# Mutating a nanobody against a STAS domain protein

The surface covered by this nanobody took in two helices, a short stretch of strand and the C-terminal end of its target, a STAS domain-containing protein from Actinomycetota.

Target sequence: MGMALVHVTRIGTQVVVRLTGELGDAASAELDRAFDEVRVLASSLVAVDLQDVELVEGAGLDFIARLHACWRVKLLNAPTGLRARLASTG

Starting nanobody: QVQLQESGGGLVQAGGSLRLSCAASAAIFSKYHFGWYRQAPGKERAAAAAALRSGSTFAADSVKGRFTISRDNAKNTVYLQMNSLKPEDTAVYYCAAFDLAEDFGKYWGQGTQVTVSS

Structure prediction before any mutation:
């Protein structure tokens, strides 16, 4: 499957964004729609579930950075090595 | 030792403008994304704007069109240009440096007060 999925849910007072698959430039439209959903639902904290992420680059990195710019972000379930890659990327 | 230093805050009348500066060391500036955050009395700290290492910028809805963030690579400084200021913009403004793996900013400035009078 070459498709990226971005699912936004509200759990109590927190918004959870689940990222699945390859989050790159081909996913820009899906990422933009998801960001608009987060803007409507979130107040202070956004959790980002990375359990099923295969790759994050380009628009995917920008999406996570946009979340950091607007809310406090908590990363959940990051696959081995992904957290370190996110710490080192621009 | 302060790793991020804000300046440019002060008292301004509604409708006026201010430019905030955030000076960083070269190491911090080159490695991190930057954001401006604000905290009004009795409220939670909220994001105002961010500038990514890529050059992309973002602004919160409440300040969109009025606040512009920028990075000056030559001076290792991040700016927040605030135009059309309103009394509700009154807050302490903080500069923060963050990477994408942290739960919140890794480095924070001490804050600079902006007061907008009617």
């Amino acid at each position: 499957m070459g498709m990226a999925l971005v699912h936004v849910t509200r759990i109590g007072t927190q918004v959870v964004v689940r990222l699945t698959g390859e989050l790159g430039d081909a996913a820009s439209a899906e990422l933009d729609r998801a960001f608009d959903e987060v803007r409507v639902l979130a107040s202070s904290l956004v959790a980002v579930d990375l359990q099923d992420v295969e790759l994050v680059e380009g628009a995917g990195l920008d999406f996570i950075a946009r979340l950091h710019a607007c809310w406090r972000v908590k990363l959940l379930n990051a696959p081995t090595g992904l957290r370190a890659r996110l710490a080192s990327t621009g | 030792q302060v790793q991020l230093q804000e300046s440019g805050g002060g008292l301004v009348q509604a409708g006026g403008s201010l430019r905030l500066s955030c000076a960083a060391s070269a190491a911090i500036f080159s490695k991190y994304h930057f954001g401006w955050y604000r905290q009004a009395p009795g409220k939670e700290r909220a994001a105002a704007a961010a500038a990514l290492r890529s050059g992309s910028t973002f602004a919160a809805d409440s300040v969109k069109g009025r606040f512009t963030i920028s990075r000056d690579n030559a001076k290792n400084t991040v700016y927040l240009q605030m135009n059309s200021l309103k009394p509700e913009d009154t807050a302490v403004y903080y500069c923060a440096a963050f990477d994408l793996a942290e739960d919140f900013g890794k480095y924070w400035g001490q804050g600079t007060q902006v007061t907008v009078s009617s």

All structures and binding effects here came from prediction, with nothing measured in a laboratory. Numbering runs sequentially along each chain rather than following an antibody scheme, and residues belong to the binder unless marked as the target's. Each variant was built on the best design so far, the reference, and its mutations were carried forward only if it did better.

## Variant 1

With p.Leu52Tyr and p.Asp99Tyr, the predicted grip on the target loosened. Leu52 in CDR2 had rested on target Ala65, and Asp99 in CDR3 on target Ala87. No reliable pose emerged, so crowding by the larger rings is only a guess.

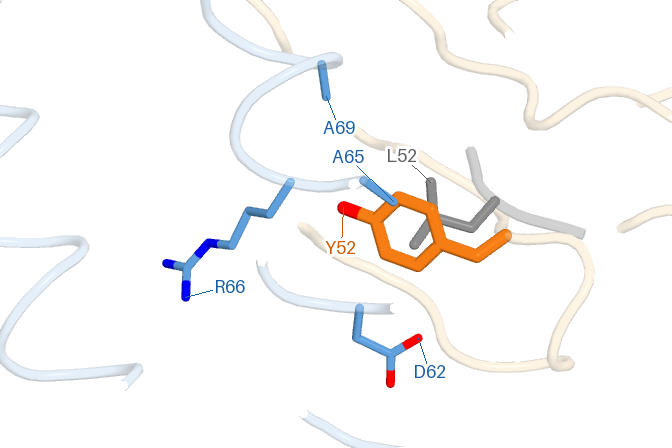
p.Leu52Tyr near target Asp62, Ala65, Arg66 and Ala69, with the old side chain gray, the new one orange and target residues blue. Here and below, any dashes link polar atoms that lie close in one sampled model; some don't hold up in repeat predictions, and the text doesn't count them.

## Variant 2

In this binder, p.Leu52Val with p.Phe98Gln reduced predicted binding. Valine shortened the side chain facing target Ala65, while glutamine removed a CDR3 ring that had lain against target His68. Lost packing could explain it, although the complex was too uncertain to tell.

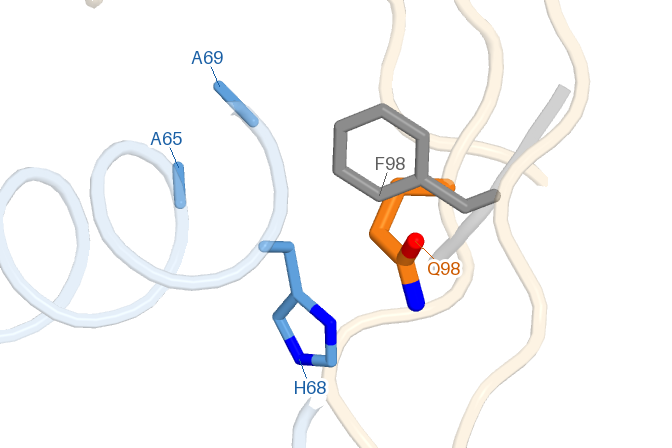
p.Phe98Gln near target Ala65, His68 and Ala69.

## Variant 3

Four CDR3 mutations, p.Leu100Met, p.Ala101Phe, p.Asp103Tyr and p.Phe104Glu, left the modelled hold looser, with no dependable pose. Leu100 had nestled among target Leu61, Ile64, Ala65, His68 and Leu86, and Ala101 against target Arg83, Leu86 and Ala87. That snug site may have lacked room for phenylalanine, but no mutation was isolated.

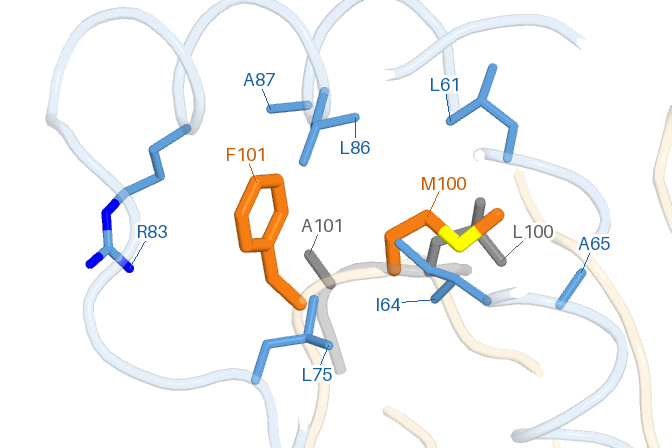
p.Leu100Met and p.Ala101Phe near target Leu61, Ile64, Ala65, Arg83, Leu86 and Ala87.

## Variant 4

Our model suggested that p.Ser54Gly, p.Ser56Thr, p.Asp103Ser and p.Phe104Leu hardly affected recognition. The CDR2 serines had only grazed target Asp62. Position 103 lost its backbone hydrogen bond to target Val73, and position 104 eased off target Arg72. A new backbone bond between Leu100 and target Leu86 may have compensated.

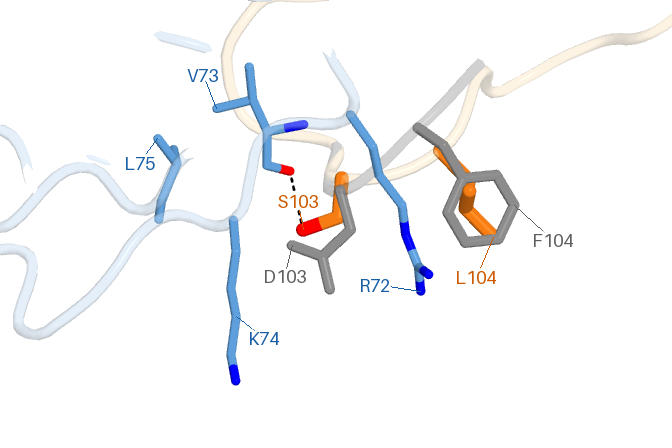
p.Asp103Ser and p.Phe104Leu near target Arg72, Val73, Lys74 and Leu75.

## Variant 5

The variant carrying p.Ala50Met, p.Ser54Lys and p.Phe98Glu was a worse predicted binder than the reference and could not be placed reliably. Ala50 had sat against target Ala69, where methionine may have been too long. Glutamate also traded the ring beside target His68 for a charge, which is costly to bury.

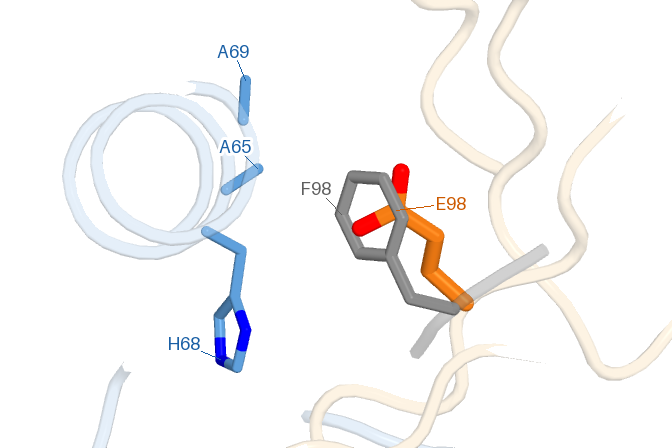
p.Phe98Glu near target Ala65, His68 and Ala69.

## Variant 6

With p.Leu52Ile, p.Arg53Lys and p.Asp99Glu, the computed grip neither tightened nor loosened appreciably. Isoleucine kept the hydrophobic contact with target Ala65, which Phe58 now shared. Position 53 left target Gly90, and Glu99 only brushed target His68 and Ala87. These conservative swaps preserved charge and seemed tolerated.

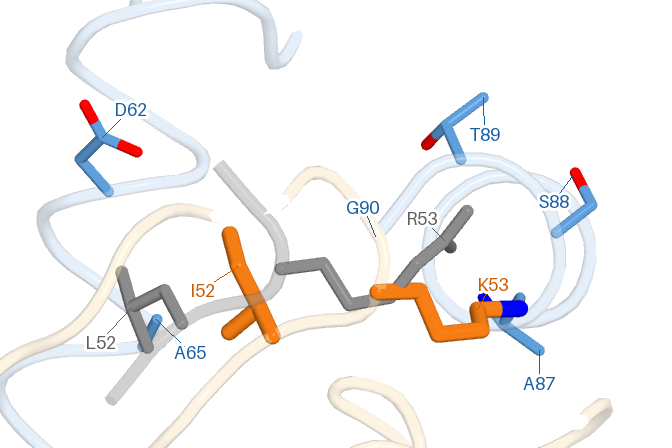
p.Arg53Lys and p.Leu52Ile near target Asp62, Ala65, Ala87, Ser88 and Gly90.

## Variant 7

Together, p.Leu100Glu and p.Asp103Tyr did little to alter predicted binding. Glu100 still packed against target Ile64, Ala65 and Leu86, presumably through its methylenes, and kept its backbone bond to target His68. Contacts with target Val73, Arg83 and Gly90 weakened or vanished, perhaps offset as Lys31, Tyr32 and Asp99 engaged target Ser88.

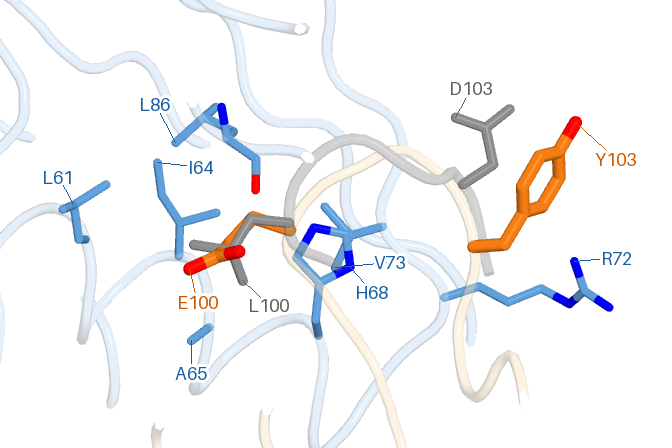
p.Leu100Glu and p.Asp103Tyr near target Ile64, Ala65, His68, Val73 and Leu86.

## Variant 8

The pair p.Arg53Trp and p.Phe98Asn left the predicted hold looser than the reference's. Arg53 had met the target's terminal Gly90, where a rigid indole might fit poorly, and asparagine offered target His68 less surface than phenylalanine had. Without a trustworthy pose, both explanations stayed tentative.

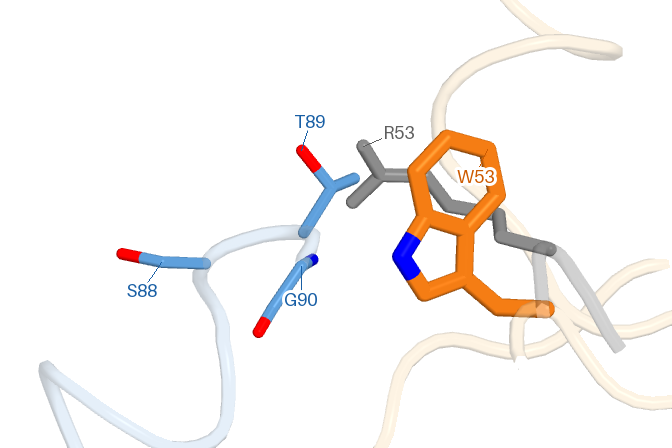
p.Arg53Trp near target Ser88, Thr89 and Gly90.

## Variant 9

Our model suggested that p.Asp99Thr with p.Leu100Tyr hindered recognition, and it found no convincing arrangement. Threonine removed a charge beside target Ala87. Tyrosine may have been too bulky for the hollow between the target's helices, which had accepted both leucine and glutamate.

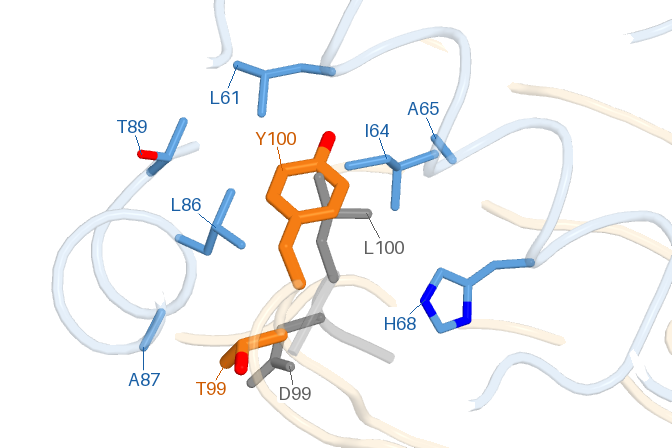
p.Leu100Tyr and p.Asp99Thr near target Leu61, Ile64, His68, Leu86 and Ala87.

## Variant 10

Combining p.Leu52Glu, p.Phe58Trp and p.Phe98Trp gave a poorer predicted binder, with an unresolved pose. The original residues had packed against target Ala65, Arg66 and His68, respectively. Adding a charge and two larger rings along one helix may have spoiled the fit.

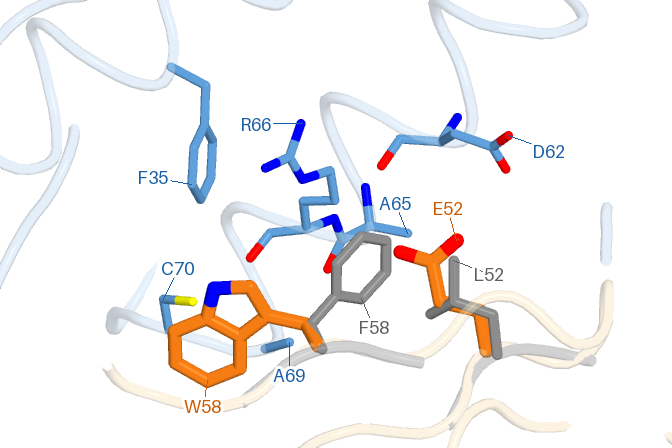
p.Phe58Trp and p.Leu52Glu, overlaid on the earlier design's pose, near target Phe35, Asp62, Ala65, Arg66 and Ala69.

## Variant 11

With p.Phe58Tyr, p.Ala59Trp and p.Glu102Thr, the modelled grip tightened, and this became the reference. Tyr58 kept the contact with target Arg66 and added target Ala69, while Trp59 newly grazed target Cys70. Position 102 remained peripheral, and Leu100 stopped packing against target His68. Broader CDR2 coverage plausibly helped, though the three mutations shared the credit.

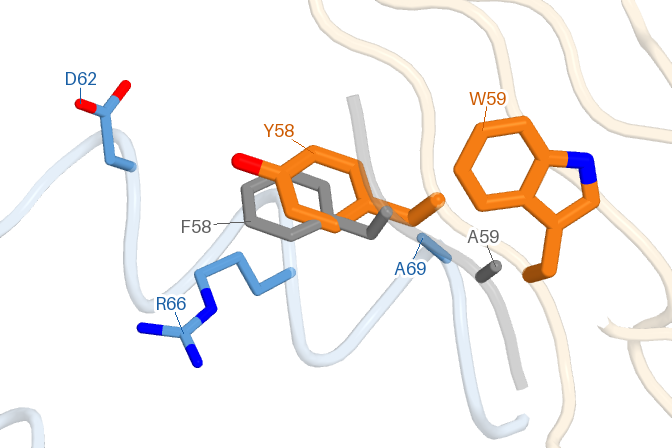
p.Phe58Tyr and p.Ala59Trp near target Asp62, Arg66 and Ala69.

## Variant 12

In this binder, p.Lys31Arg, p.Leu52Phe, p.Ser56Gly and p.Asp99Glu greatly boosted predicted binding, and all were carried forward. Phe52 spanned target Ala65 and Arg66, where leucine had packed only against the alanine. The other new residues made little or no contact. Framework Tyr37 moved its hydrogen bond from the backbone of target His68 to Ala69, and Arg53 moved its own from target Thr89 to Ser88. The flat ring may have helped reseat the binder.

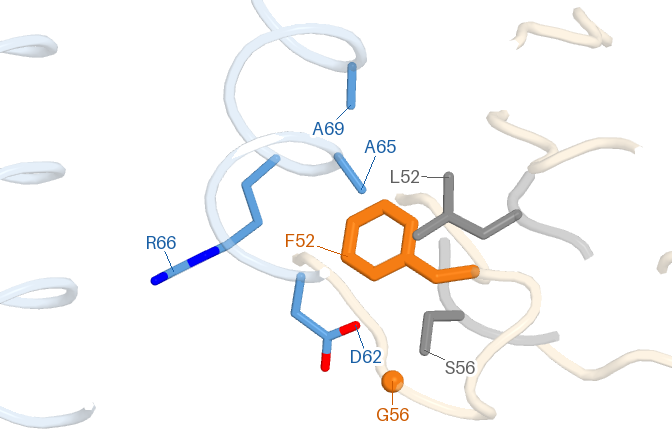
p.Leu52Phe and p.Ser56Gly near target Asp62, Ala65, Arg66 and Ala69.

## Variant 13

Introducing p.His33Ser, p.Ser54Lys, p.Glu99Thr and p.Lys106Val left the computed hold far looser, with no credible pose. In the reference, His33 had hydrogen-bonded to the backbone of target Gly90, Ser54 to target Asp62, and Lys106 to the backbone of target His68. Disrupting these together probably cost too much.

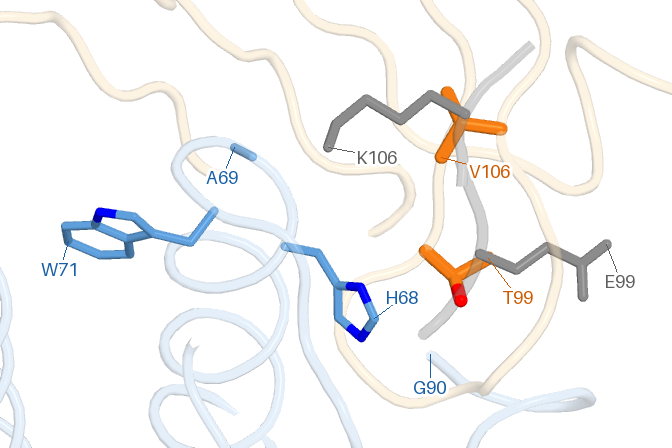
p.Lys106Val and p.Glu99Thr, overlaid on the earlier design's pose, near target His68, Ala69, Trp71 and Gly90.

## Variant 14

Our model suggested that p.Ala50Leu with p.Gly56Asn severely hindered recognition. The small original residues had only skimmed target Ala69 and Asp62. No firm pose resulted, but leucine, like methionine earlier, may have overfilled the space at position 50.

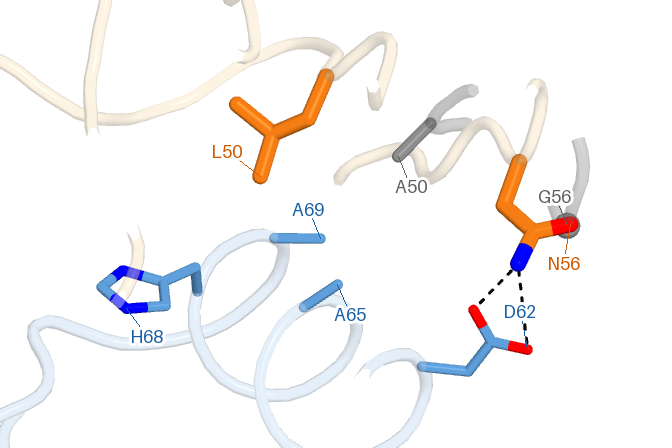
p.Ala50Leu and p.Gly56Asn near target Asp62, Ala65, His68 and Ala69.

## Variant 15

The variant with p.Phe52Leu and p.Lys106Arg was predicted to bind worse than the reference. Leu52 packed against target Asp62 and Ala65 but lost Arg66. Arg106 bonded to the backbone of target His68, Ala69 and Trp71, yet gave up lysine's packing on that alanine. Those bonds and some new packing elsewhere apparently failed to cover the losses.

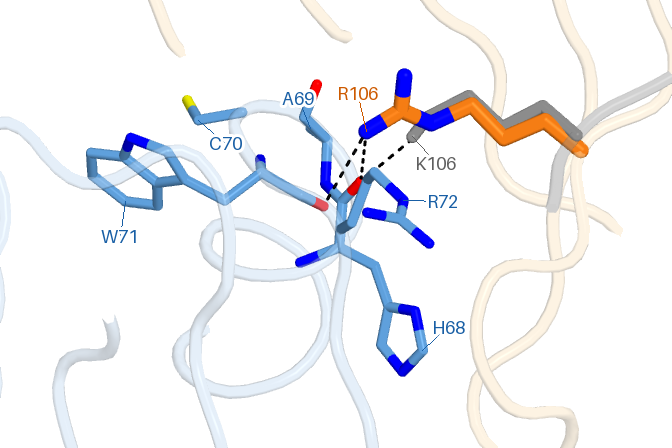
p.Lys106Arg near target His68, Ala69, Cys70, Trp71 and Arg72.

## Variant 16

With p.Gly56Ser and p.Phe104Glu, the predicted grip tightened, making this the reference. The restored serine now hydrogen-bonded to target Asp62, and Phe52 extended onto target Ala69. Glu104 replaced a ring that no longer made steady contact and only brushed target Arg72, though their opposite charges may have helped.

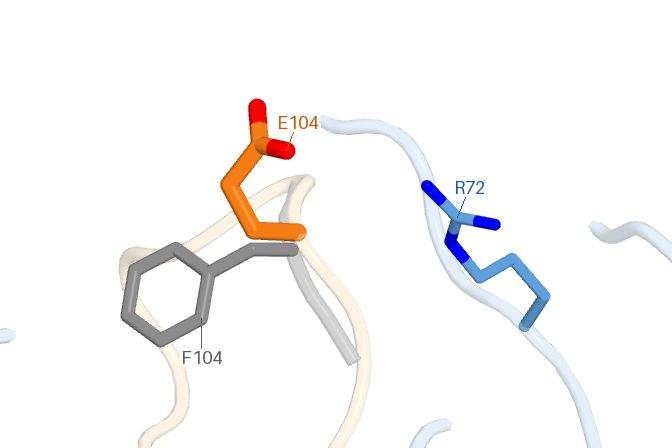
p.Phe104Glu near target Arg72.

## Variant 17

Together, p.Asp103Tyr and p.Lys106Asn sharply reduced predicted binding and left the pose uncertain. Asp103 had by now formed a salt bridge with target Arg83 and a bond to the backbone of target Leu75, while Lys106 reached the backbone of target His68 and Trp71. Tyrosine lacked the charge and asparagine probably the reach. When Tyr103 was tolerated earlier, there had been no such bridge to lose.

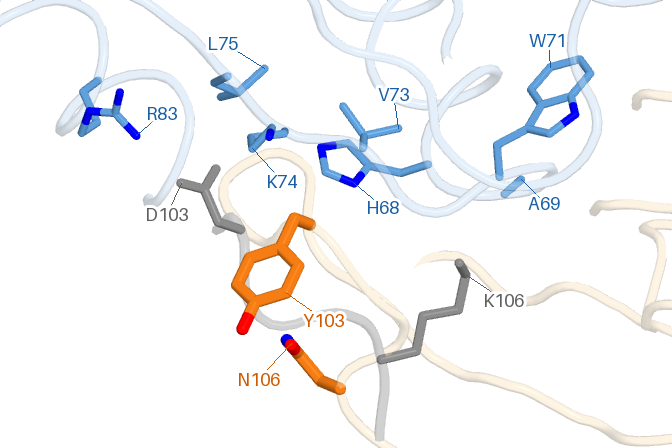
p.Asp103Tyr and p.Lys106Asn near target His68, Trp71, Lys74, Leu75 and Arg83.

## Variant 18

The set p.Phe29Leu, p.Phe98Trp, p.Thr102Asp and p.Glu104Tyr left the modelled hold far looser. Trp98 kept the packing on target His68 and Ala69 and added a bond to the backbone of target Ala65, but Leu100 and Lys106 each lost packing on that helix. Tyr104 fell away from target Arg72, and positions 29 and 102 stayed marginal. The contacts did not fully explain so large a drop.

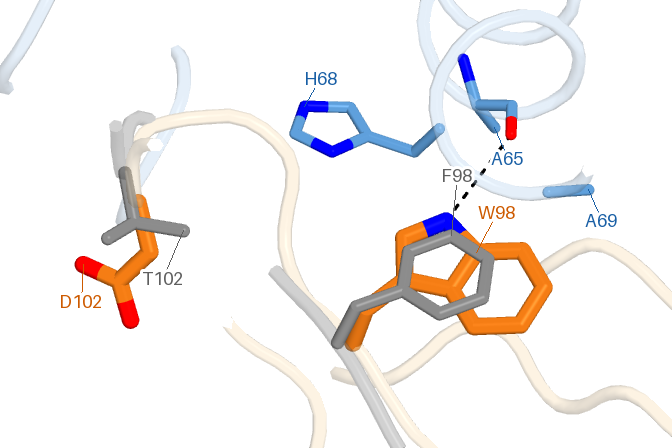
p.Phe98Trp and p.Thr102Asp near target Ala65, His68 and Ala69.

## Variant 19

Our model suggested that p.Ser56Asp with p.Asp103Asn strongly hindered recognition. Asp56 put a negative charge beside target Asp62, and the bonds to it from both positions 54 and 56 disappeared. Asn103 kept its contacts with target Lys74 and Leu75 but lost the salt bridge to Arg83 and the backbone bond to Arg72. Both changes looked electrostatically unfavorable.

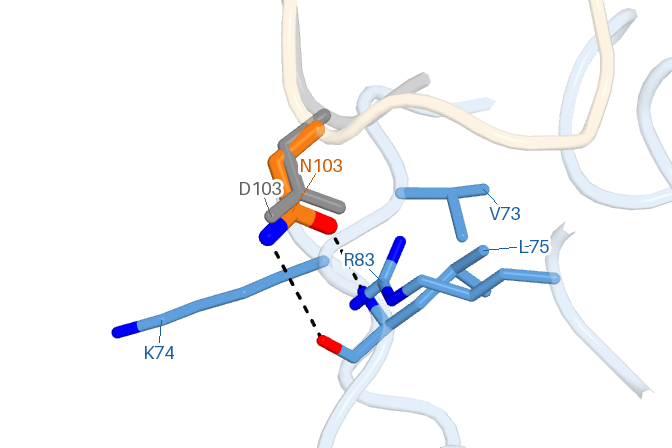
p.Asp103Asn near target Val73, Lys74, Leu75 and Arg83.

## What the predictions favor

Variant 16 was the best design, with a confidently modelled interface and far better predicted binding than the start. It carried p.Lys31Arg, p.Leu52Phe, p.Phe58Tyr, p.Ala59Trp, p.Asp99Glu, p.Glu102Thr and p.Phe104Glu.

Final sequence: QVQLQESGGGLVQAGGSLRLSCAASAAIFSRYHFGWYRQAPGKERAAAAAAFRSGSTYWADSVKGRFTISRDNAKNTVYLQMNSLKPEDTAVYYCAAFELATDEGKYWGQGTQVTVSS

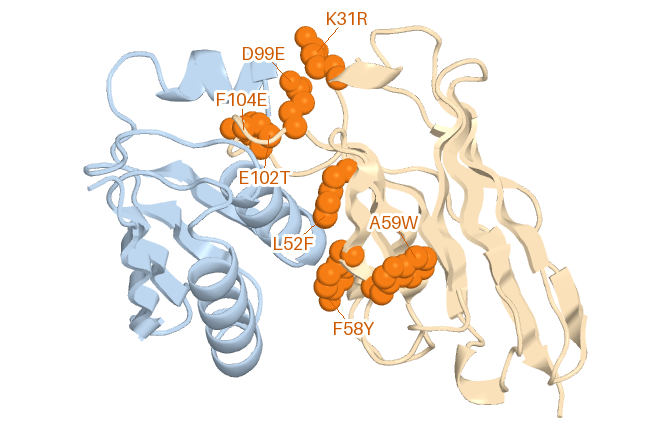
The final complex, with the target pale blue, the binder pale orange and side chains that differ from the start as orange spheres.

Mutations always came in groups, so these preferences are inferences. The predictions favored aromatic cover for the target's helical face: Phe52 over target Ala65, Arg66 and Ala69, Phe98 against target His68 and Ala69, and Tyr58, finally resting on target Phe35 and Cys70. Leu100 filled the hollow by target Leu61 and Ile64, with a small Ala101 against target Leu86 and Ala87.

Around that core, they favored serines at 54 and 56 for target Asp62, aspartate at 103 for target Arg83, and His33, Tyr37, Arg53 and Lys106 as hydrogen-bond partners for the target's backbone. They argued against bulk at 50 or 101, tyrosine at 100, replacing Phe98 or Lys106, neutralizing Asp103 once its salt bridge had formed, and placing a negative charge beside target Asp62.